Minibinder mutants against a Microbacteriaceae anti-sigma factor antagonist

The target is an anti-sigma factor antagonist from Microbacteriaceae.

Target sequence: MTITTETIEPDITILNVGDRLTASSAQELRAAVRRAVDAGSPRIVVELSEVRVMDSSGLGALVSALKIARQAGGDLRIASPSRQVAMALTLSNLDRLLVGFDCAAAAYRE

Starting binder sequence: PLSPEQREQRRQNRQNRRAVRRNARLLVKLLAPEAKNPEAAAKQFVKDFIKVMREDTGDEAEAAAEEAEEQ

Co-folded model of the target and the binder:
């Protein structure tokens, strides 16, 4: 399993993505978001601090995961994107949709 | 009939697809700088991005219709 899950509030879930955010992890990311939503935690943070490799499938997976979370009335935000990941989000016009934070604890600060 | 939320999602999807197409070569240079044929890699990048988005939602028919209208 390349994605681990941590709940920090009843309705906030942190998904820790491993070294690679690619086609193989795309399906796993979607499944983890669906499980968090089904468990009543539809506010999602994708922790990207360990991601060293991302491709087009990984980028698309972030979008589809966001859609799943929002359809459930929640949201998906990202934490700790590398400079490379942040630039990829800008070039794909996803930086407006996928709000980035320095750490997961800051993503849903009241 | 499309809800306001569905209309907004369609607009966002179009903007993201257009941005990826426009910047595909830059995205390949950033994420796959070792690519031997950057132009071919850029075309594949776009295809893979769209494919993953479609697999999640059944957007496939809607996205294809939007592409036809953009011509």
């Amino acid at each position: 399993m390349t994605i681990t899950t941590e709940t920090i509030e009843p309705d906030i879930t942190i998904l820790n993505v491993g070294d690679r955010l690619t086609a193989s992890s795309a399906q796993e990311l979607r499944a983890a978001v669906r499980r968090a939503v089904d468990a009543g935690s539809p506010r999602i943070v994708v922790e990207l601090s360990e991601v060293r490799v991302m491709d087009s499938s990984g980028l698309g997976a972030l979008v589809s995961a966001l859609k799943i979370a929002r359809q459930a009335g929640g949201d998906l935000r990202i934490a700790s994107p590398s400079r490379q990941v942040a630039m990829a989000l800008t070039l794909s016009n996803l930086d407006r949709l996928l709000v980035g934070f320095d750490c997961a604890a800051a993503a849903y600060r009241e | 009939p499309l809800s306001p939320e569905q209309r907004e999602q369609r607009r966002q999807n179009r903007q993201n697809r257009r941005a990826v197409r426009r910047n595909a070569r830059l995205l390949v240079k950033l994420l796959a700088p070792e690519a031997k044929n950057p132009e071919a890699a850029a075309k594949q990048f776009v295809k893979d991005f769209i494919k993953v988005m479609r697999e999640d939602t059944g957007d496939e028919a809607e996205a294809a219709a939007e592409e036809a209208e953009e011509q």

All structures and effects on binding described here are computed, not measured, and reflect how a prediction judges each interface.

1. The first mutant combines Q12L, F45Y and D56V. In the starting binder, which serves as the parent, Q12 rests against target L97, F45 against target D55, S56 and L59, and D56 against target S64. The combination is worth a look because it is predicted to impair binding severely. No reliable bound arrangement emerges, so the loss cannot be traced to a particular contact or mutation. The parent is kept.

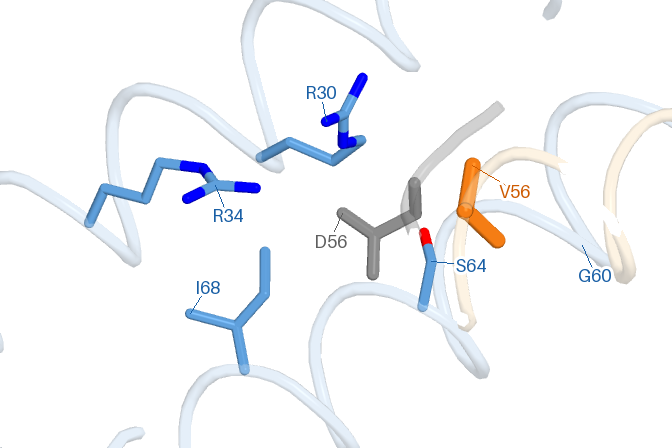
D56V laid onto the parent's pose near target R30, R34 and S64, with the old side chain gray, the new one orange and target residues blue. These views use one predicted model apiece and draw its polar contacts as dashes; the text goes by what most predictions agree on, which may be fewer bonds.

2. F45H and F49Y alter the binder's second helix, and E55L the loop after it. F45 lies against target D55, S56 and L59, F49 covers target L59, G60 and V63, and E55 only grazes target R30. For this mutant, predicted binding is greatly diminished, and the mutations are dropped. The binder cannot be placed with confidence, which leaves the cause open.

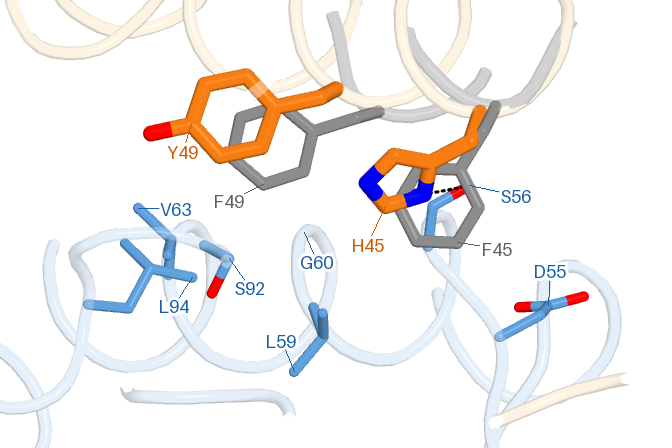
F49Y and F45H, with target D55, S56, L59, G60 and V63.

3. L27F and L31F enlarge two leucines of the first helix, while D56L removes a loop charge. L27 touches target A88 and L91, L31 touches target M54, Q84 and A88, and D56 touches target S64. Carrying these mutations, the binder is expected to attach far less firmly, so the parent stays. The phenylalanines may be too bulky for the space around target A88, but there is no trustworthy pose to show this, and D56L could also contribute.

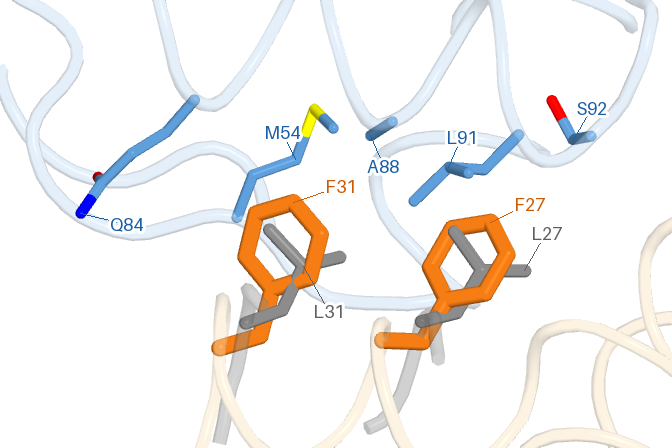
L31F and L27F, with target M54, Q84, A88 and L91.

4. N23R replaces a first-helix asparagine that lies against target L91 and hydrogen-bonds to its backbone. Evaluated computationally, the mutation hurts binding badly and is discarded. The modelled complex is too uncertain to give new contacts. A short amide probably suits this close approach to the target backbone, where a long, charged arginine would struggle to make the same bond.

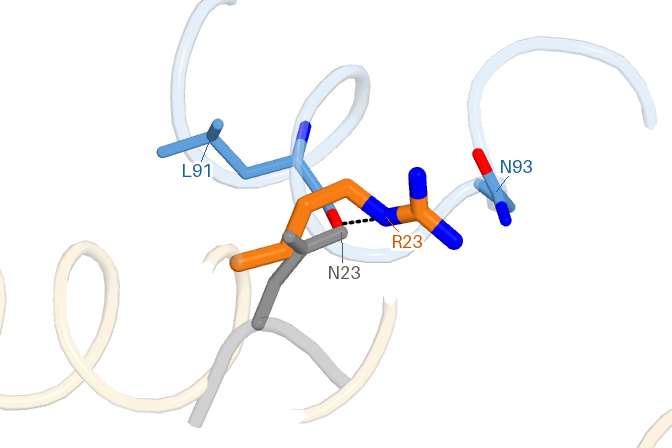
N23R, with target L91 and N93.

5. N16S shortens a first-helix residue that rests on target L94. With this mutation, affinity is predicted to increase. S16 still touches target L94 and now hydrogen-bonds to the backbone of target S92 and N93, while binder F49 trades its contact with target V63 for one with L94. The smaller side chain may let the helix settle more comfortably against this target loop. The mutant becomes the parent.

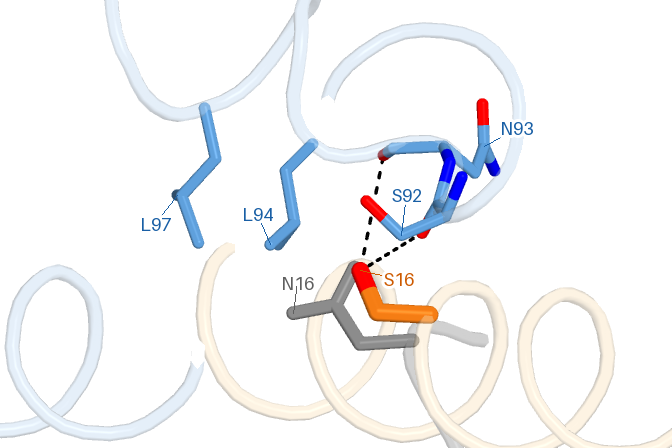
N16S, with target S92, N93, L94 and L97.

6. Q15H, S16Q and F49H span both helices. Q15 skims target N93, S16 touches target L94 and bonds to the backbone of S92 and N93, and F49 covers target L59, G60 and L94. The set merits a look because it sharply impairs modelled binding, and it is not kept. H15 remains peripheral, Q16 keeps the L94 contact without the hydrogen bonds, and H49 bonds to the backbone of target S56 and G60 while leaving L94. Extra bulk at position 16 and poorer nonpolar packing at 49 are both plausible causes.

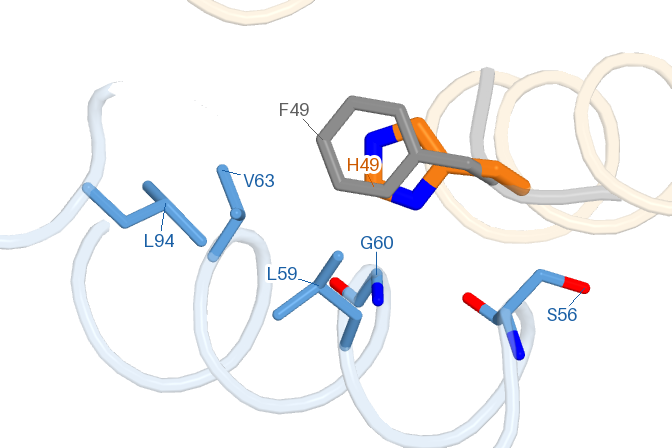
F49H, with target S56, L59, G60 and L94.

7. L26Y puts an aromatic ring on the first helix, where leucine touches target L91. In this mutant, predicted binding is roughly preserved, and the parent is retained. Y26 hardly reaches target L91, which suggests that this contact contributes little.

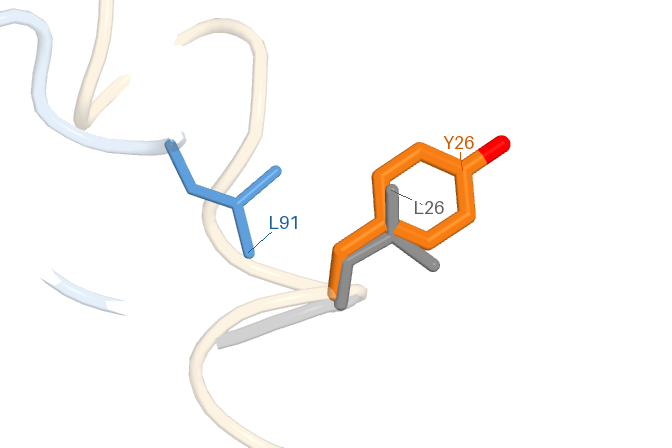
L26Y, with target L91.

8. E55A removes a loop glutamate that forms a salt bridge with target R30 in the current parent. Carrying E55A, the binder is predicted to attach more firmly. A55 only brushes target R30 and S64, but binder D56 now lies against R30, V52 gains a backbone hydrogen bond with S64, and F49 regains target V63. An exposed salt bridge is often worth little, and giving this one up may let the neighboring residues seat better. E55A joins N16S in the parent.

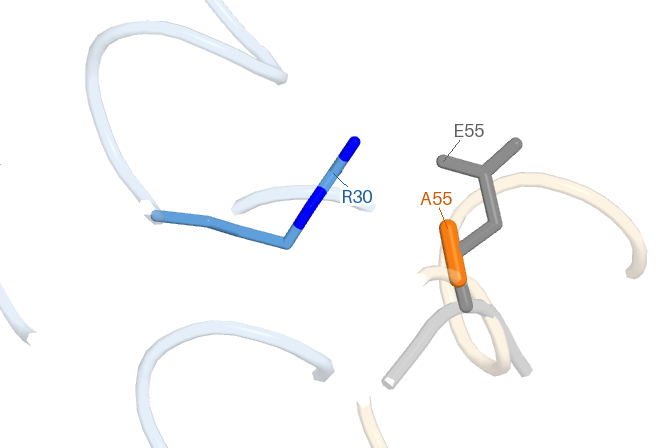
E55A, with target R30.

9. L26K places a positive charge where the first-helix leucine meets target L91. By the computed evaluation, it neither helps nor hurts binding, and it is not adopted. K26 still lies against target L91, probably through the nonpolar stem of its side chain. As with tyrosine, the position appears tolerant.

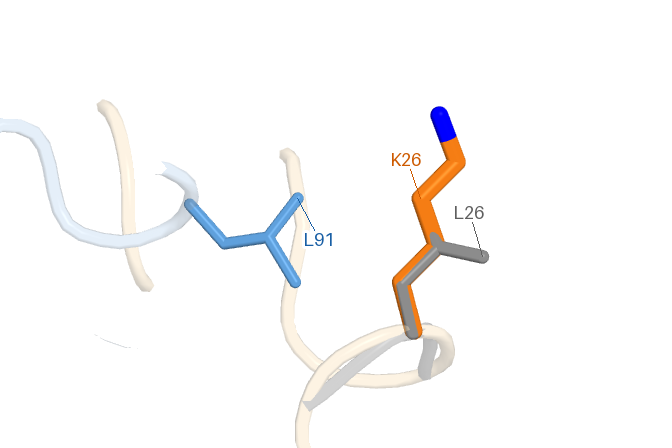
L26K, with target L91.

10. D56G removes the side chain of a loop residue that rests on target R30, forms a salt bridge with it, and makes a backbone hydrogen bond with target R34. With glycine here, predicted affinity stays about where it was, and the parent keeps D56. G56 retains only the bond to target R34, so the salt bridge seems dispensable.

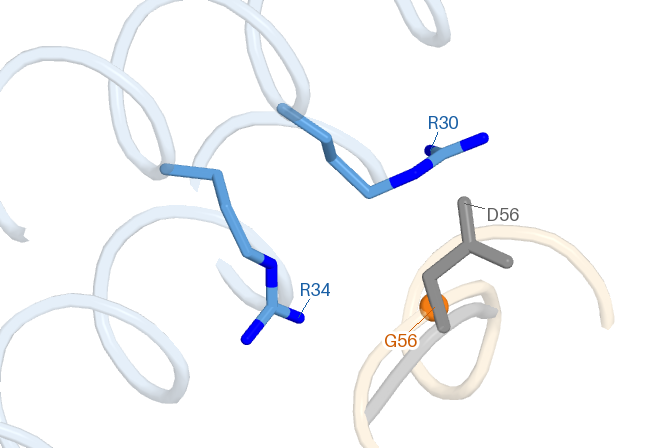
D56G, with target R30 and R34.

11. Q15K changes a first-helix residue in glancing contact with target N93. It is of interest because it adds a charge without appreciably moving predicted binding. K15 sits near the like charge of target R96, but at the edge of the interface, water probably screens the repulsion. The parent is unchanged.

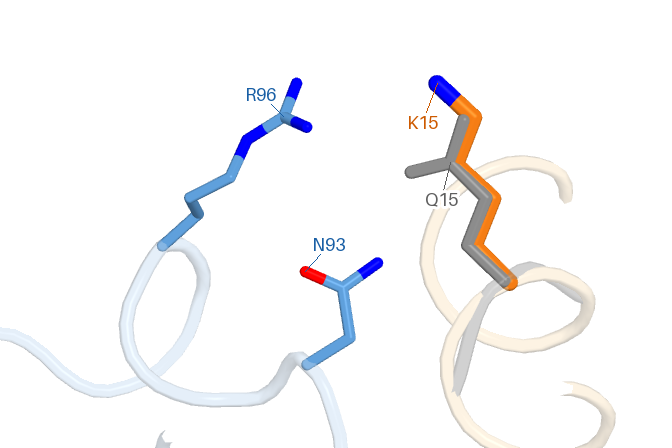
Q15K, with target N93 and R96.

12. S16H puts a ring in place of the first-helix serine, which in this parent's model touches target L94 without its earlier hydrogen bonds. For this mutant, predicted binding is diminished, so S16 stays. H16 bonds to the backbone of target N93 and touches L94 and L97, and binder N13 gains a hydrogen bond to target K67. However, binder V52, M53 and D56 lose contacts with target S64, G60 and R30, respectively. A larger residue here seems to unseat distant parts of the binder, suggesting that small size matters more than hydrogen bonding.

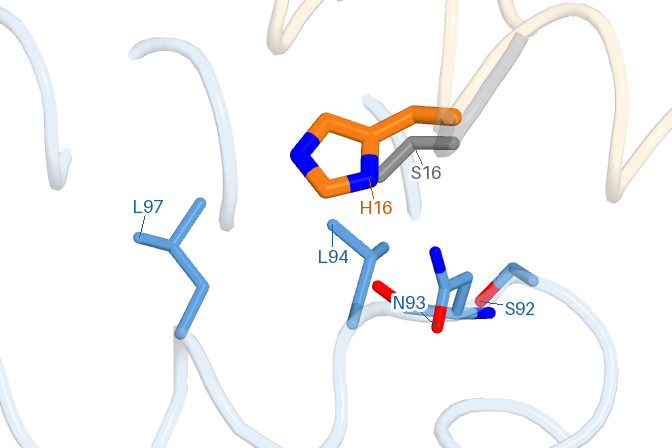
S16H, with target S92, N93, L94 and L97.

13. A19S adds a hydroxyl to a first-helix alanine lying against target S92. With this mutation, the binder is expected to attach about as firmly as before, and alanine is kept. S19 makes the same contact and gains no hydrogen bond, so either small side chain appears to fit.

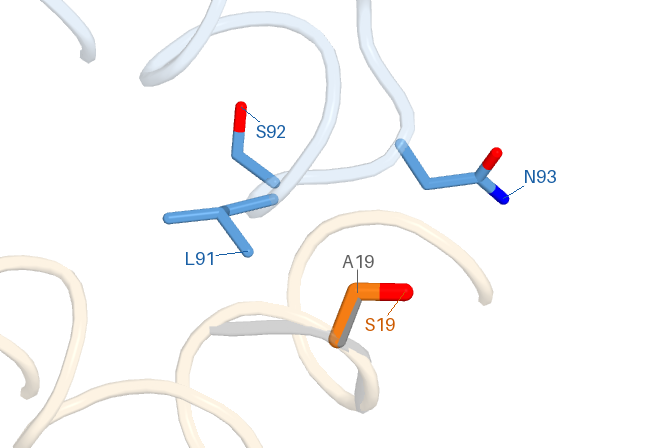
A19S, with target L91, S92 and N93.

14. F45R replaces a second-helix phenylalanine that rests on target S56 and L59. Assessed by prediction, it hurts binding greatly and is rejected. R45 hydrogen-bonds to target S56 but leaves L59, and the binder shifts. Binder Q9 picks up target R70 and binder L31 reaches target D55 and S56, while binder F49 and V52 both lose target G60, and V52 also loses target S57. The new polar contacts apparently cannot replace a nonpolar ring that helps seat the second helix.

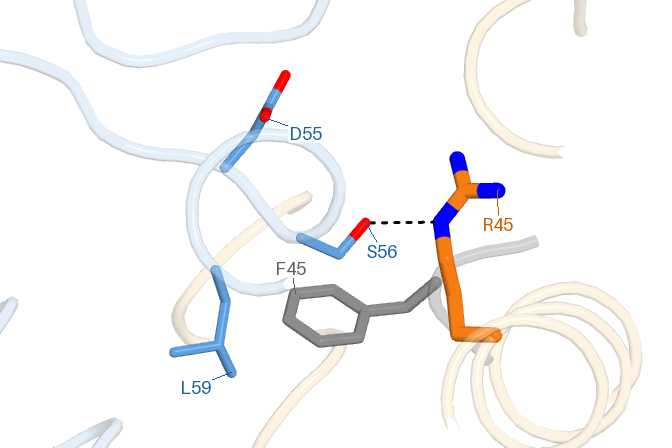
F45R, with target D55, S56 and L59.

15. Q12R on the first helix is combined with F49Y and V52G on the second. Q12 touches target L97, and F49 covers target L59, G60, V63 and L94. V52 lies against target S57, G60 and A61 and has a backbone hydrogen bond with target S64. With these mutations, affinity is expected to increase. R12 contacts target L97 and, despite the like charge, R96. Y49 keeps the phenylalanine's partners, and G52 keeps only the backbone bond. Binder Q9 gains a hydrogen bond to target R70, while binder M53 loses target G60. Removing the valine may let the helix sit closer to the target, though no mutation can be credited alone. All three pass into the parent.

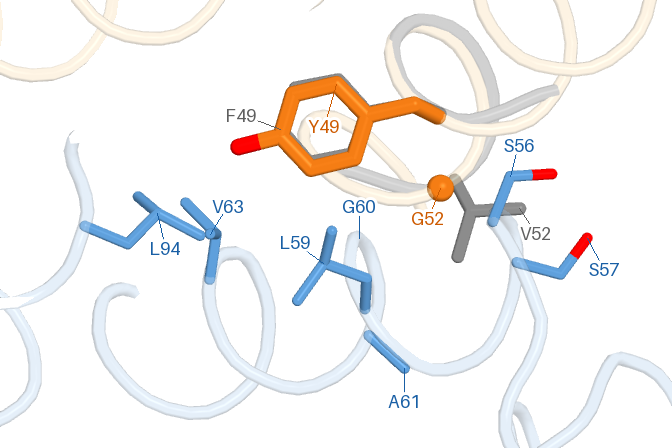
F49Y and V52G, with target S57, L59, G60, A61, V63 and L94.

16. D48E lengthens an acidic second-helix residue that scarcely meets target S56 and S57. It is worth noting because the extra reach leaves predicted binding about the same. E48 is just as marginal to the interface, which probably explains the result. The parent keeps D48.

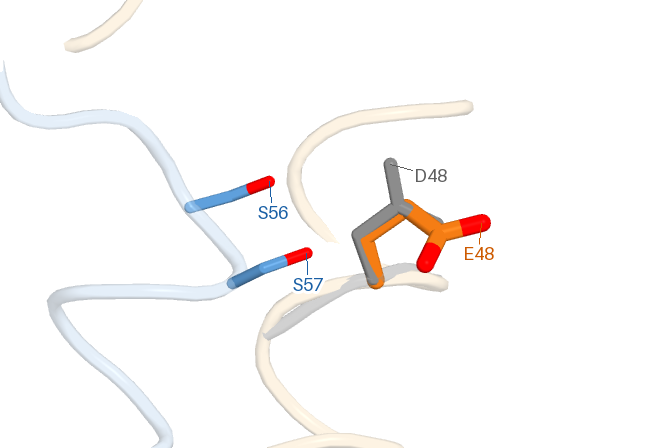
D48E, with target S56 and S57.

17. R12Q restores the original first-helix glutamine where arginine lies against target R96 and L97. In this mutant, modelled binding is essentially preserved, and R12 stays in the parent. Q12 touches only target L97, so lost packing and relieved repulsion may cancel. The gain in mutant 15 therefore probably comes from F49Y, V52G or the pair.

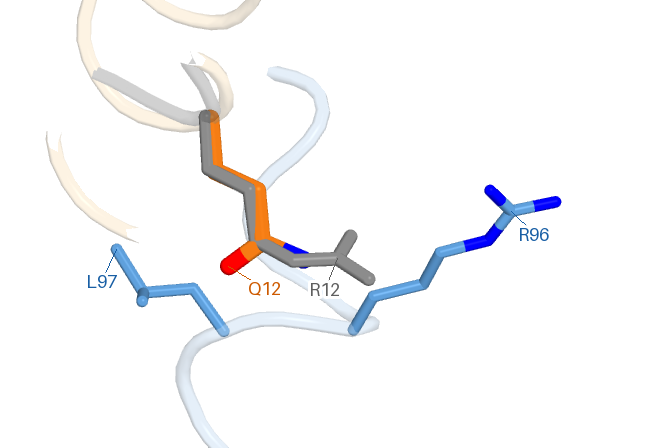
R12Q, with target R96 and L97.

18. A19D, L31M and Y49W alter both helices. A19 touches target S92, L31 touches target M54, Q84 and A88, and Y49 covers target L59, G60, V63 and L94. Carrying these mutations, the binder is predicted to attach much less firmly, and none is kept. D19 adds a hydrogen bond to target N93, M31 trades target Q84 for D55, and W49 loses target V63 and L94. Binder Q9 gives up its bond to target R70 and rests on L66 and K67. A poorly fitting tryptophan or a partly buried aspartate could be responsible, but the three effects cannot be separated.

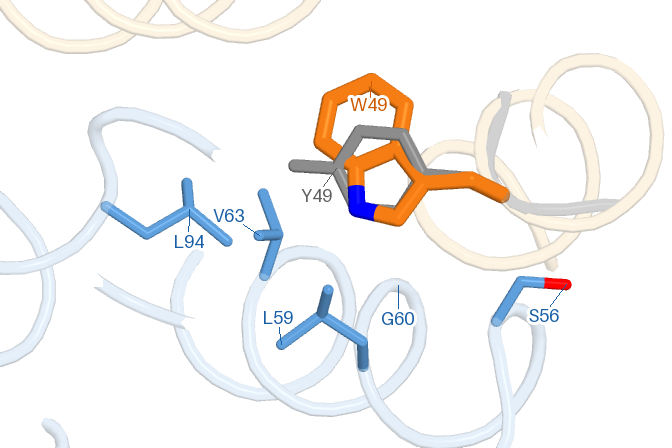
Y49W, with target L59, G60, V63 and L94.

19. L26F and L27V on the first helix accompany Y49H on the second. Both leucines touch target L91, L27 also meets target A88, and Y49 spans target L59, G60, V63 and L94. In the computed evaluation, the combination hurts binding severely, and the parent stands. No dependable pose is available to explain it. Since position 26 tolerates other mutations, L27V and Y49H are the likelier causes.

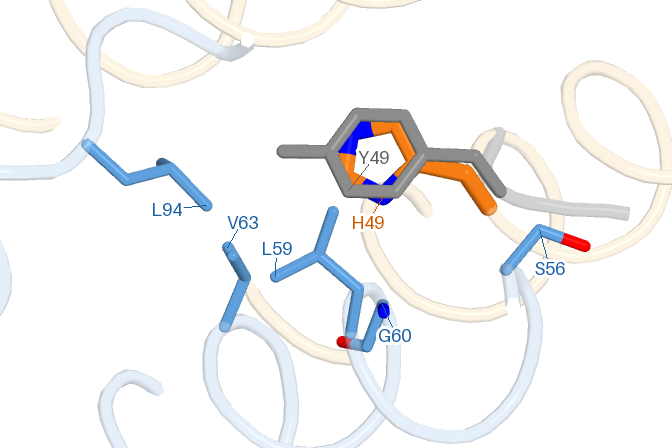
Y49H laid onto the parent's pose, with target L59, G60, V63 and L94.

The best design overall is mutant 15, which carries Q12R, N16S, F49Y, V52G and E55A. It is predicted to bind far better than the starting binder, and its interface is modelled with confidence.

Final binder sequence: PLSPEQREQRRRNRQSRRAVRRNARLLVKLLAPEAKNPEAAAKQFVKDYIKGMRADTGDEAEAAAEEAEEQ

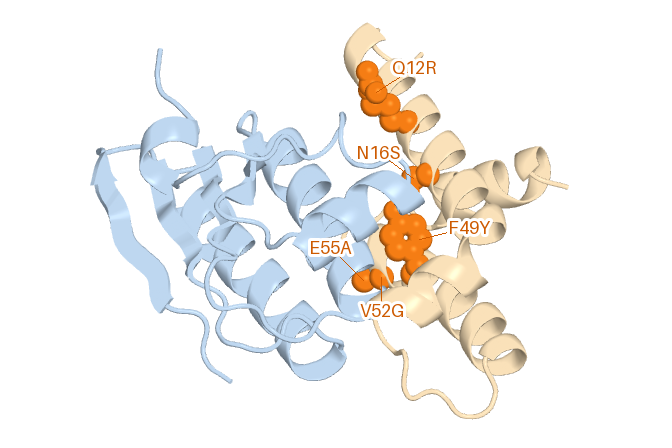
The whole final complex, with the target pale blue, the binder pale orange and the side chains that differ from the start as orange spheres.

On the binder's first helix, the predictions favor compact residues facing target L91 through L94: serine at 16, alanine or serine at 19, and asparagine at 23 to bond with the target backbone. Leucines at 27 and 31 cover the patch around target A88 and seem best retained, although they are changed only in combinations. On the second helix, the predictions favor phenylalanine at 45 against target L59, and tyrosine at 49, spanning target L59, V63 and L94, together with glycine at 52. In the loop, alanine at 55 fares better than glutamate.

Binder positions 12, 15, 26, 48 and 56 tolerate the single mutations tried. The predictions argue against bulk at 16, against arginine at 23 or 45 and, less certainly, against histidine or tryptophan at 49. Overall, they appear to favor close fit and nonpolar packing over additional hydrogen bonds or salt bridges with target R30.